The target is a putative Xre family DNA binding protein from Gordonia.

Target sequence: MPDRVRGSLEWDTYAFSFGHRLATVRRERGLSQEALAFASGMHRNQVSNLERGVSNREPGISDPLLSTVYRLARALNVPPSYLLPDIDQAVQERSPEQGRMSRSRG

Starting binder sequence: SSSSLSSSERRRLILKMKKQMAKIYKIAIKLKEAKEAGASEAEIDRLWNELDNALRELRKLQAQGGGDPEAESIVKKVQEFLIKLFQ

All structures and binding outcomes described here were computed, and none was measured.

## Candidate 1

The binder was mutated from leucine 55 to isoleucine, glutamate 80 to tryptophan and isoleucine 83 to phenylalanine, and it ranked lower than the starting design. Originally, Leu55 packed against target Ala35 and Phe38, Glu80 formed a salt bridge with target Arg74, and Ile83 rested on target Ala75. No reliable pose emerged, so the lost charge and added bulk were only possible causes.

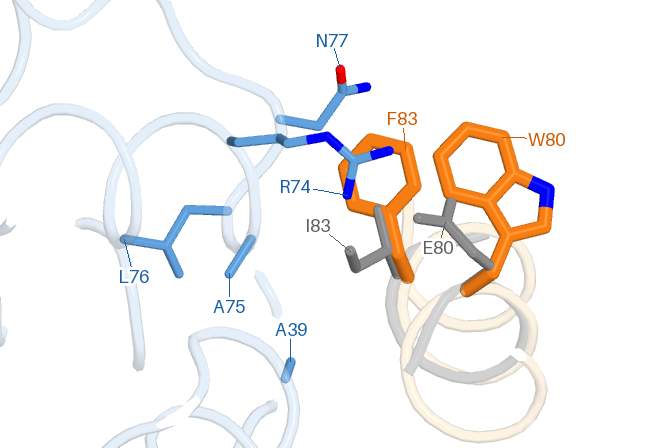
Isoleucine 83 to phenylalanine and glutamate 80 to tryptophan, overlaid on the earlier pose, with old side chains gray, new ones orange and target residues, including Arg74 and Ala75, blue. The close-ups each come from a single predicted structure, whose polar contacts are dashed; some don't hold up in repeat predictions, and the text doesn't count them.

## Candidate 2

Leucine 55 to lysine, leucine 58 to aspartate and valine 78 to isoleucine were together predicted to be damaging. All the original residues touched target Phe38. Placing charges around that hydrophobic ring was plausibly costly, although the model could not place this binder with confidence.

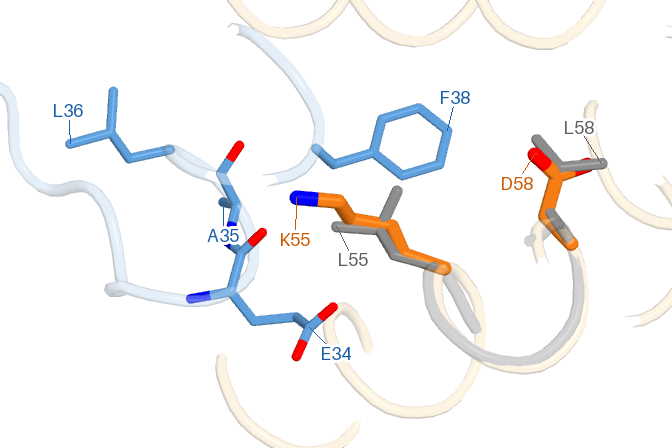
Leucine 55 to lysine and leucine 58 to aspartate, overlaid on the earlier pose near target Ala35 and Phe38.

## Candidate 3

The single mutation leucine 82 to tryptophan came out behind in the prediction. Leu82 had only grazed target Ala35 and Phe38. The mutant had no dependable pose, suggesting that light contact did not mean there was room for a large ring.

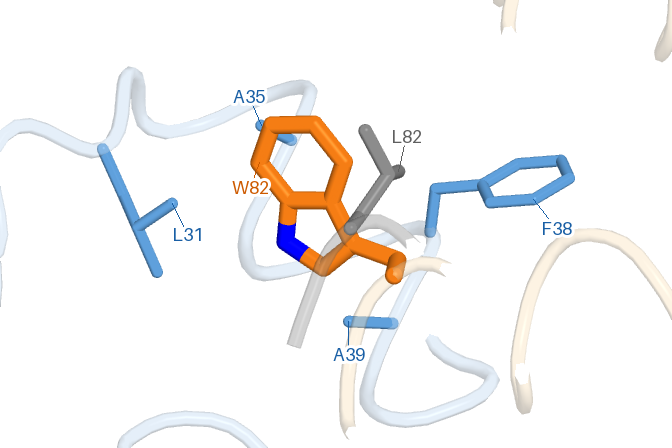
Leucine 82 to tryptophan beside target Ala35 and Phe38.

## Candidate 4

With leucine 55 to proline, valine 75 to alanine and glutamate 80 to methionine, the design was less likely to bind, by the model. Leu55 and Val75 had packed against target Phe38, and Glu80 had paired with target Arg74. The new contacts were uncertain, but proline may have disrupted the binder's second helix.

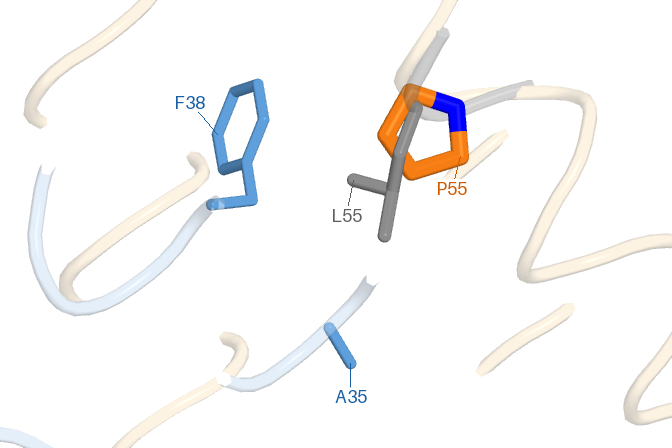
Leucine 55 to proline, overlaid on the earlier pose near target Ala35 and Phe38.

## Candidate 5

Aspartate 52 to valine, leucine 55 to histidine and arginine 56 to lysine ranked lower as a set. Asp52 had hydrogen-bonded to target Ser32, and Arg56 had formed a salt bridge with target Glu34. Valine's side chain cannot hydrogen-bond, and histidine is more polar than leucine, but without a trustworthy pose neither explanation could be confirmed.

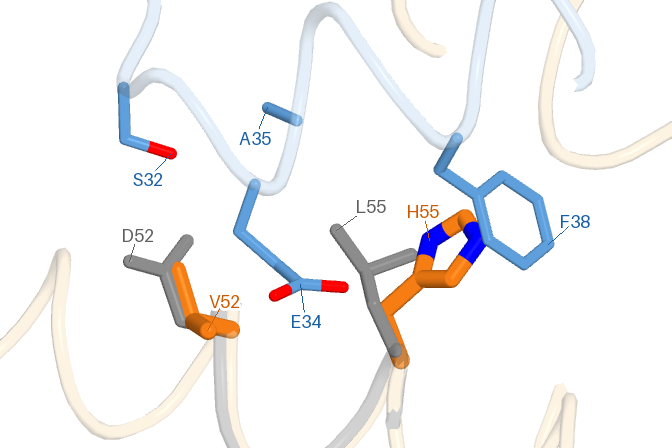
Leucine 55 to histidine and aspartate 52 to valine, overlaid on the earlier pose near target Ser32, Glu34 and Phe38.

## Candidate 6

Combining aspartate 52 to asparagine, glutamine 79 to methionine and phenylalanine 86 to glutamine was predicted to be damaging. Asp52 had hydrogen-bonded to target Ser32 and Gln79 to the backbone of target Phe38, while Phe86 lay against target Leu31. The binder's placement became unclear, perhaps because both polar and hydrophobic contacts suffered.

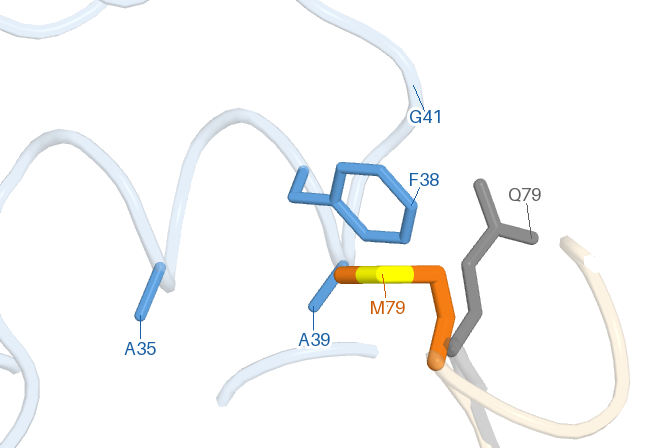
Glutamine 79 to methionine, overlaid on the earlier pose near target Phe38 and Ala39.

## Candidate 7

Tryptophan 48 to tyrosine, glutamine 79 to valine and isoleucine 83 to methionine came out behind in the prediction. Trp48 had covered target Gly30, Leu31, Ser32 and Ala35, and Ile83 had met target Ala75. Valine could not reproduce Gln79's hydrogen bond, but no firm pose emerged and no mutation was isolated. The starting sequence remained the working design.

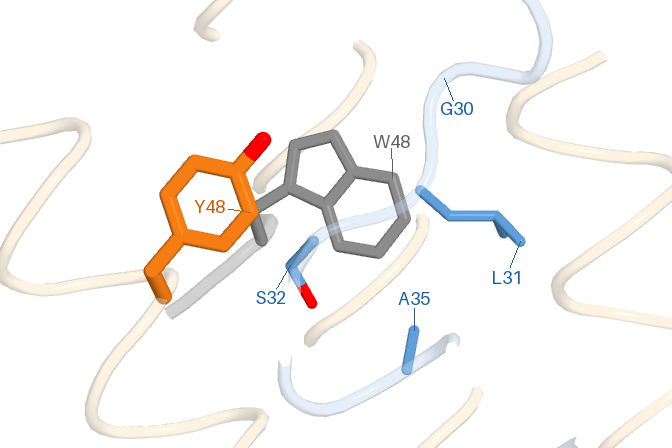
Tryptophan 48 to tyrosine beside target Gly30, Leu31 and Ser32.

## Candidate 8

Tryptophan 48 to leucine, made alone, ranked far higher and became the working design. Leu48 only brushed target Gly30 and Ser32, where tryptophan had packed broadly, while binder Phe86 gained contact with target Gly30. The bulky indole may have kept the rest of the binder from settling against this loop.

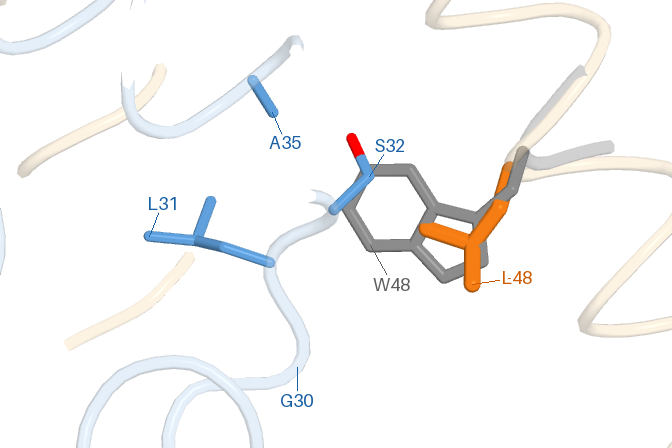
Tryptophan 48 to leucine beside target Gly30, Leu31 and Ser32.

## Candidate 9

Leucine 55 to tyrosine, valine 78 to isoleucine and isoleucine 83 to glutamate made the design much less likely to bind, by the model. The old side chains had made nonpolar contacts across target Ala35, Phe38 and Ala75. Crowding near the ring or a charge beside the target's Ala75 could have been responsible, though no credible pose was found.

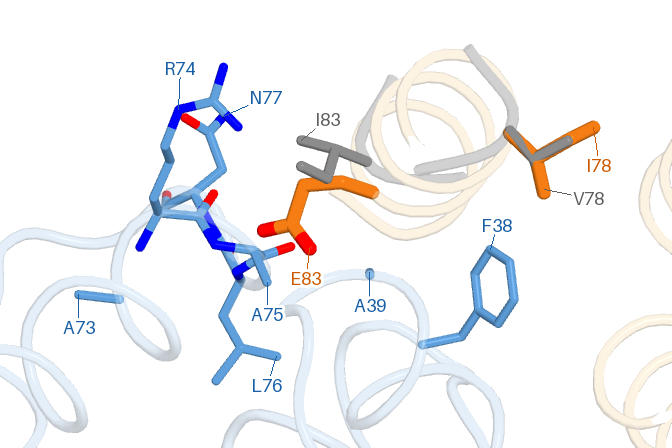
Isoleucine 83 to glutamate and valine 78 to isoleucine, overlaid on the earlier pose near target Phe38 and Ala75.

## Candidate 10

Glutamate 41 to aspartate, leucine 48 to tyrosine and isoleucine 74 to leucine came out ahead in the prediction, and all entered the working design. Tyr48 packed against target Gly30 and hydrogen-bonded to its backbone, where leucine had made only glancing contact. Binder positions 41 and 74 had no lasting target contact before or after.

Tyrosine, smaller than tryptophan and carrying a hydroxyl, was the likeliest contributor but was not tested alone. Its presence in candidate 7 suggested that the accompanying mutations might have caused that loss.

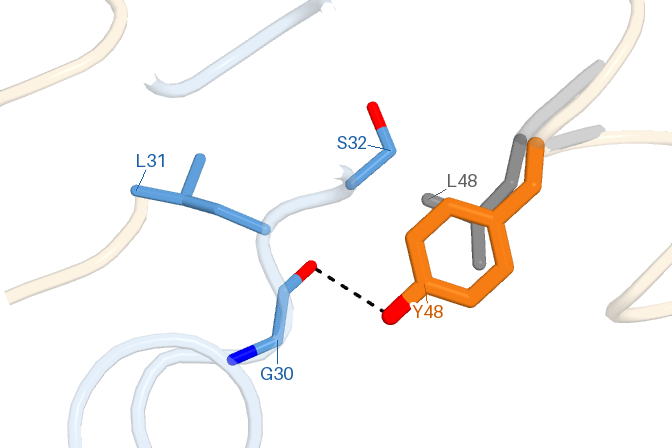
Leucine 48 to tyrosine beside target Gly30, Leu31 and Ser32.

## Candidate 11

Glutamate 9 to serine, leucine 15 to glutamate and leucine 58 to phenylalanine were predicted to be advantageous, and all were carried forward. Phe58 met target Phe38, as leucine had, possibly adding favorable packing between aromatic rings. Binder positions 9 and 15, in the first helix, made no consistent target contact in either form, but indirect effects could not be excluded.

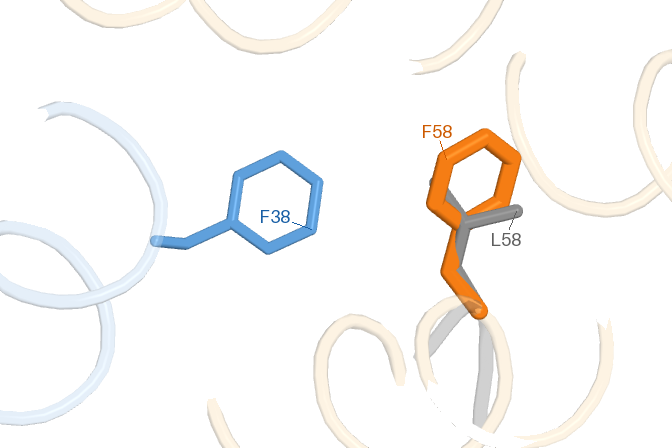
Leucine 58 to phenylalanine beside target Phe38.

## Candidate 12

A candidate carrying serine 3 to alanine, arginine 56 to tyrosine and isoleucine 83 to lysine ranked far below the working design. Ser3 had no regular target contact, but Arg56 had paired with target Glu34. Ile83 had rested on target Ala75, with its backbone hydrogen-bonded to target Asn77. The pose was unresolved, plausibly reflecting the lost salt bridge and a charge at a nonpolar contact.

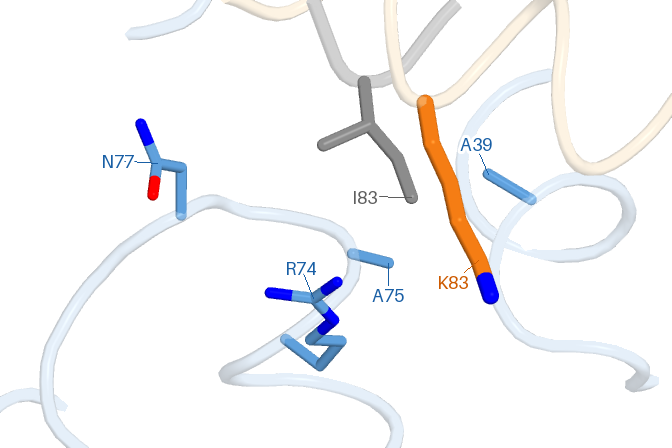
Isoleucine 83 to lysine beside target Arg74, Ala75 and Asn77.

## Candidate 13

Leucine 55 to alanine, arginine 56 to methionine and leucine 82 to alanine were predicted to be severely damaging. Leu55 had spanned target Glu34, Ala35 and Phe38, with Leu82 lightly touching the latter two. The model settled on no convincing pose. The alanines probably left gaps, and methionine could not replace Arg56's salt bridge.

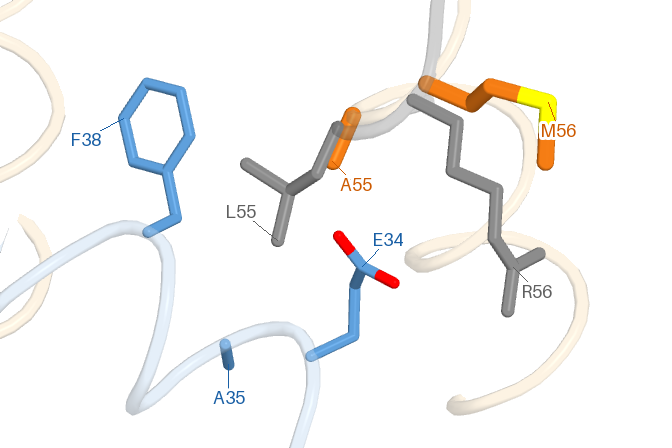
Leucine 55 to alanine and arginine 56 to methionine, overlaid on the earlier pose near target Glu34, Ala35 and Phe38.

## Candidate 14

Lysine 35 to arginine, arginine 59 to glutamine and phenylalanine 86 to leucine came out far behind in the prediction. Arg59 had formed a salt bridge with target Glu34, packed against Phe38 and hydrogen-bonded to the backbone of Met42. Binder Phe86 had covered target Gly30 and Leu31, and binder Lys35 had skimmed that glycine.

The binder adopted a different pose, with Gln59 at target Leu9 and Thr13, Leu86 at target Phe16 and Arg52, and Arg35 just reaching target Glu51 and Arg52. The substitutions may have removed anchors for the original site.

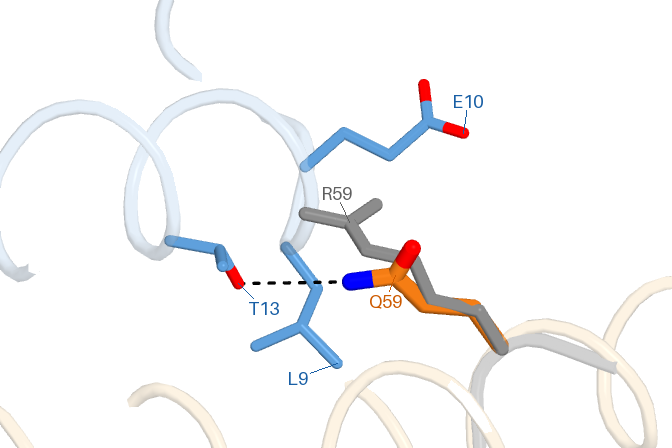
Arginine 59 to glutamine near target Leu9 and Thr13, with the old binder overlaid on the new pose.

## Candidate 15

On its own, isoleucine 83 to lysine left the design far less likely to bind, by the model. The pose shifted: instead of meeting target Ala75 and Asn77, Lys83 hydrogen-bonded to the backbone of target Pro59 and lay against Gly60 and Ile61. Binder Arg56 lost its salt bridge with target Glu34, and binder Gln79 its packing against target Ala39. Lysine apparently suited the original nonpolar spot poorly, which could also have accounted for candidate 12.

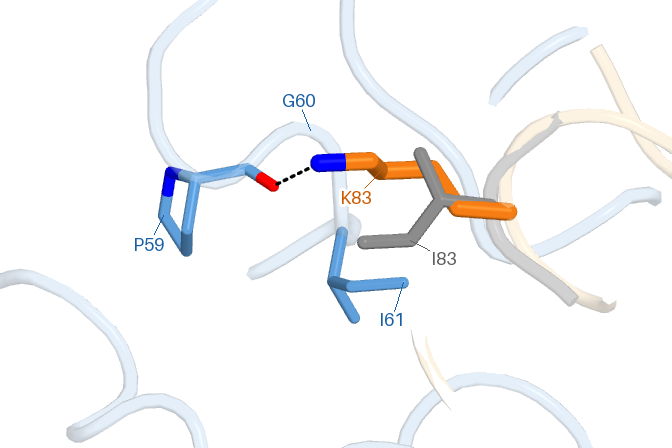
Isoleucine 83 to lysine near target Pro59, Gly60 and Ile61, with the old binder overlaid on the new pose.

## Candidate 16

Arginine 56 to glutamine, valine 78 to isoleucine and leucine 82 to methionine ranked lower together. Gln56 still touched target Glu34 but made no salt bridge. Ile78 kept the contact with target Phe38, and Met82 packed more fully against target Ala35 than leucine had. Losing the charge pair seemed the likeliest cause, though it was not isolated.

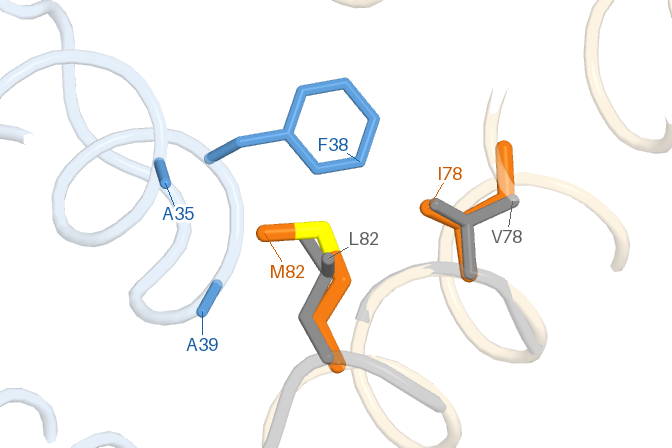
Leucine 82 to methionine and valine 78 to isoleucine beside target Ala35, Phe38 and Ala39.

## The final design and what the predictions favored

Candidate 11 was the best overall, ranking far higher than the start with a confidently predicted interface. It carried glutamate 9 to serine, leucine 15 to glutamate, glutamate 41 to aspartate, tryptophan 48 to tyrosine, leucine 58 to phenylalanine and isoleucine 74 to leucine.

Final binder sequence: SSSSLSSSSRRRLIEKMKKQMAKIYKIAIKLKEAKEAGASDAEIDRLYNELDNALREFRKLQAQGGGDPEAESLVKKVQEFLIKLFQ

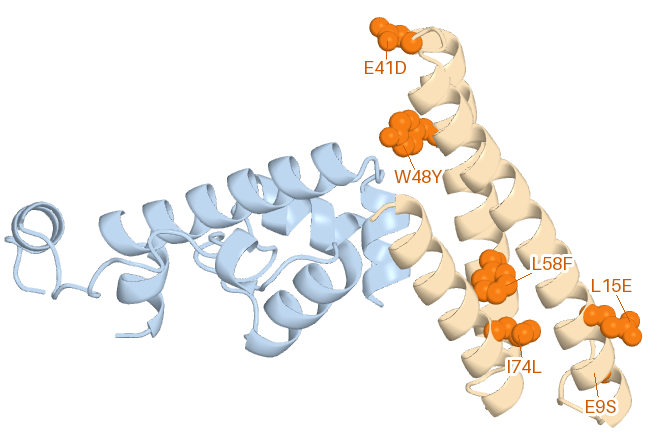
The final complex, with the target pale blue, the binder pale orange and side chains that differ from the start as orange spheres.

The predictions favored a binder whose second and third helices surrounded target Phe38 with hydrophobic side chains: Leu55, Phe58, Val75 and Val78. Nonpolar packing continued with binder Ile83 on target Ala75 and binder Phe86 on target Gly30 and Leu31.

Around that core, the favored design offered positive charge from Arg56 and Arg59 to target Glu34, and a hydrogen bond from Asp52 to target Ser32. Binder Tyr48, Gln79 and Arg59 supplied side chains able to hydrogen-bond to the target backbone at Gly30, Phe38 and Met42, respectively.

The clearest things to avoid in the binder, each tested alone, were tryptophan at 48 or 82 and lysine at 83. The predictions also favored keeping Asp52, Leu55, Arg56, Arg59, Gln79 and Phe86, although that evidence came only from combined mutations.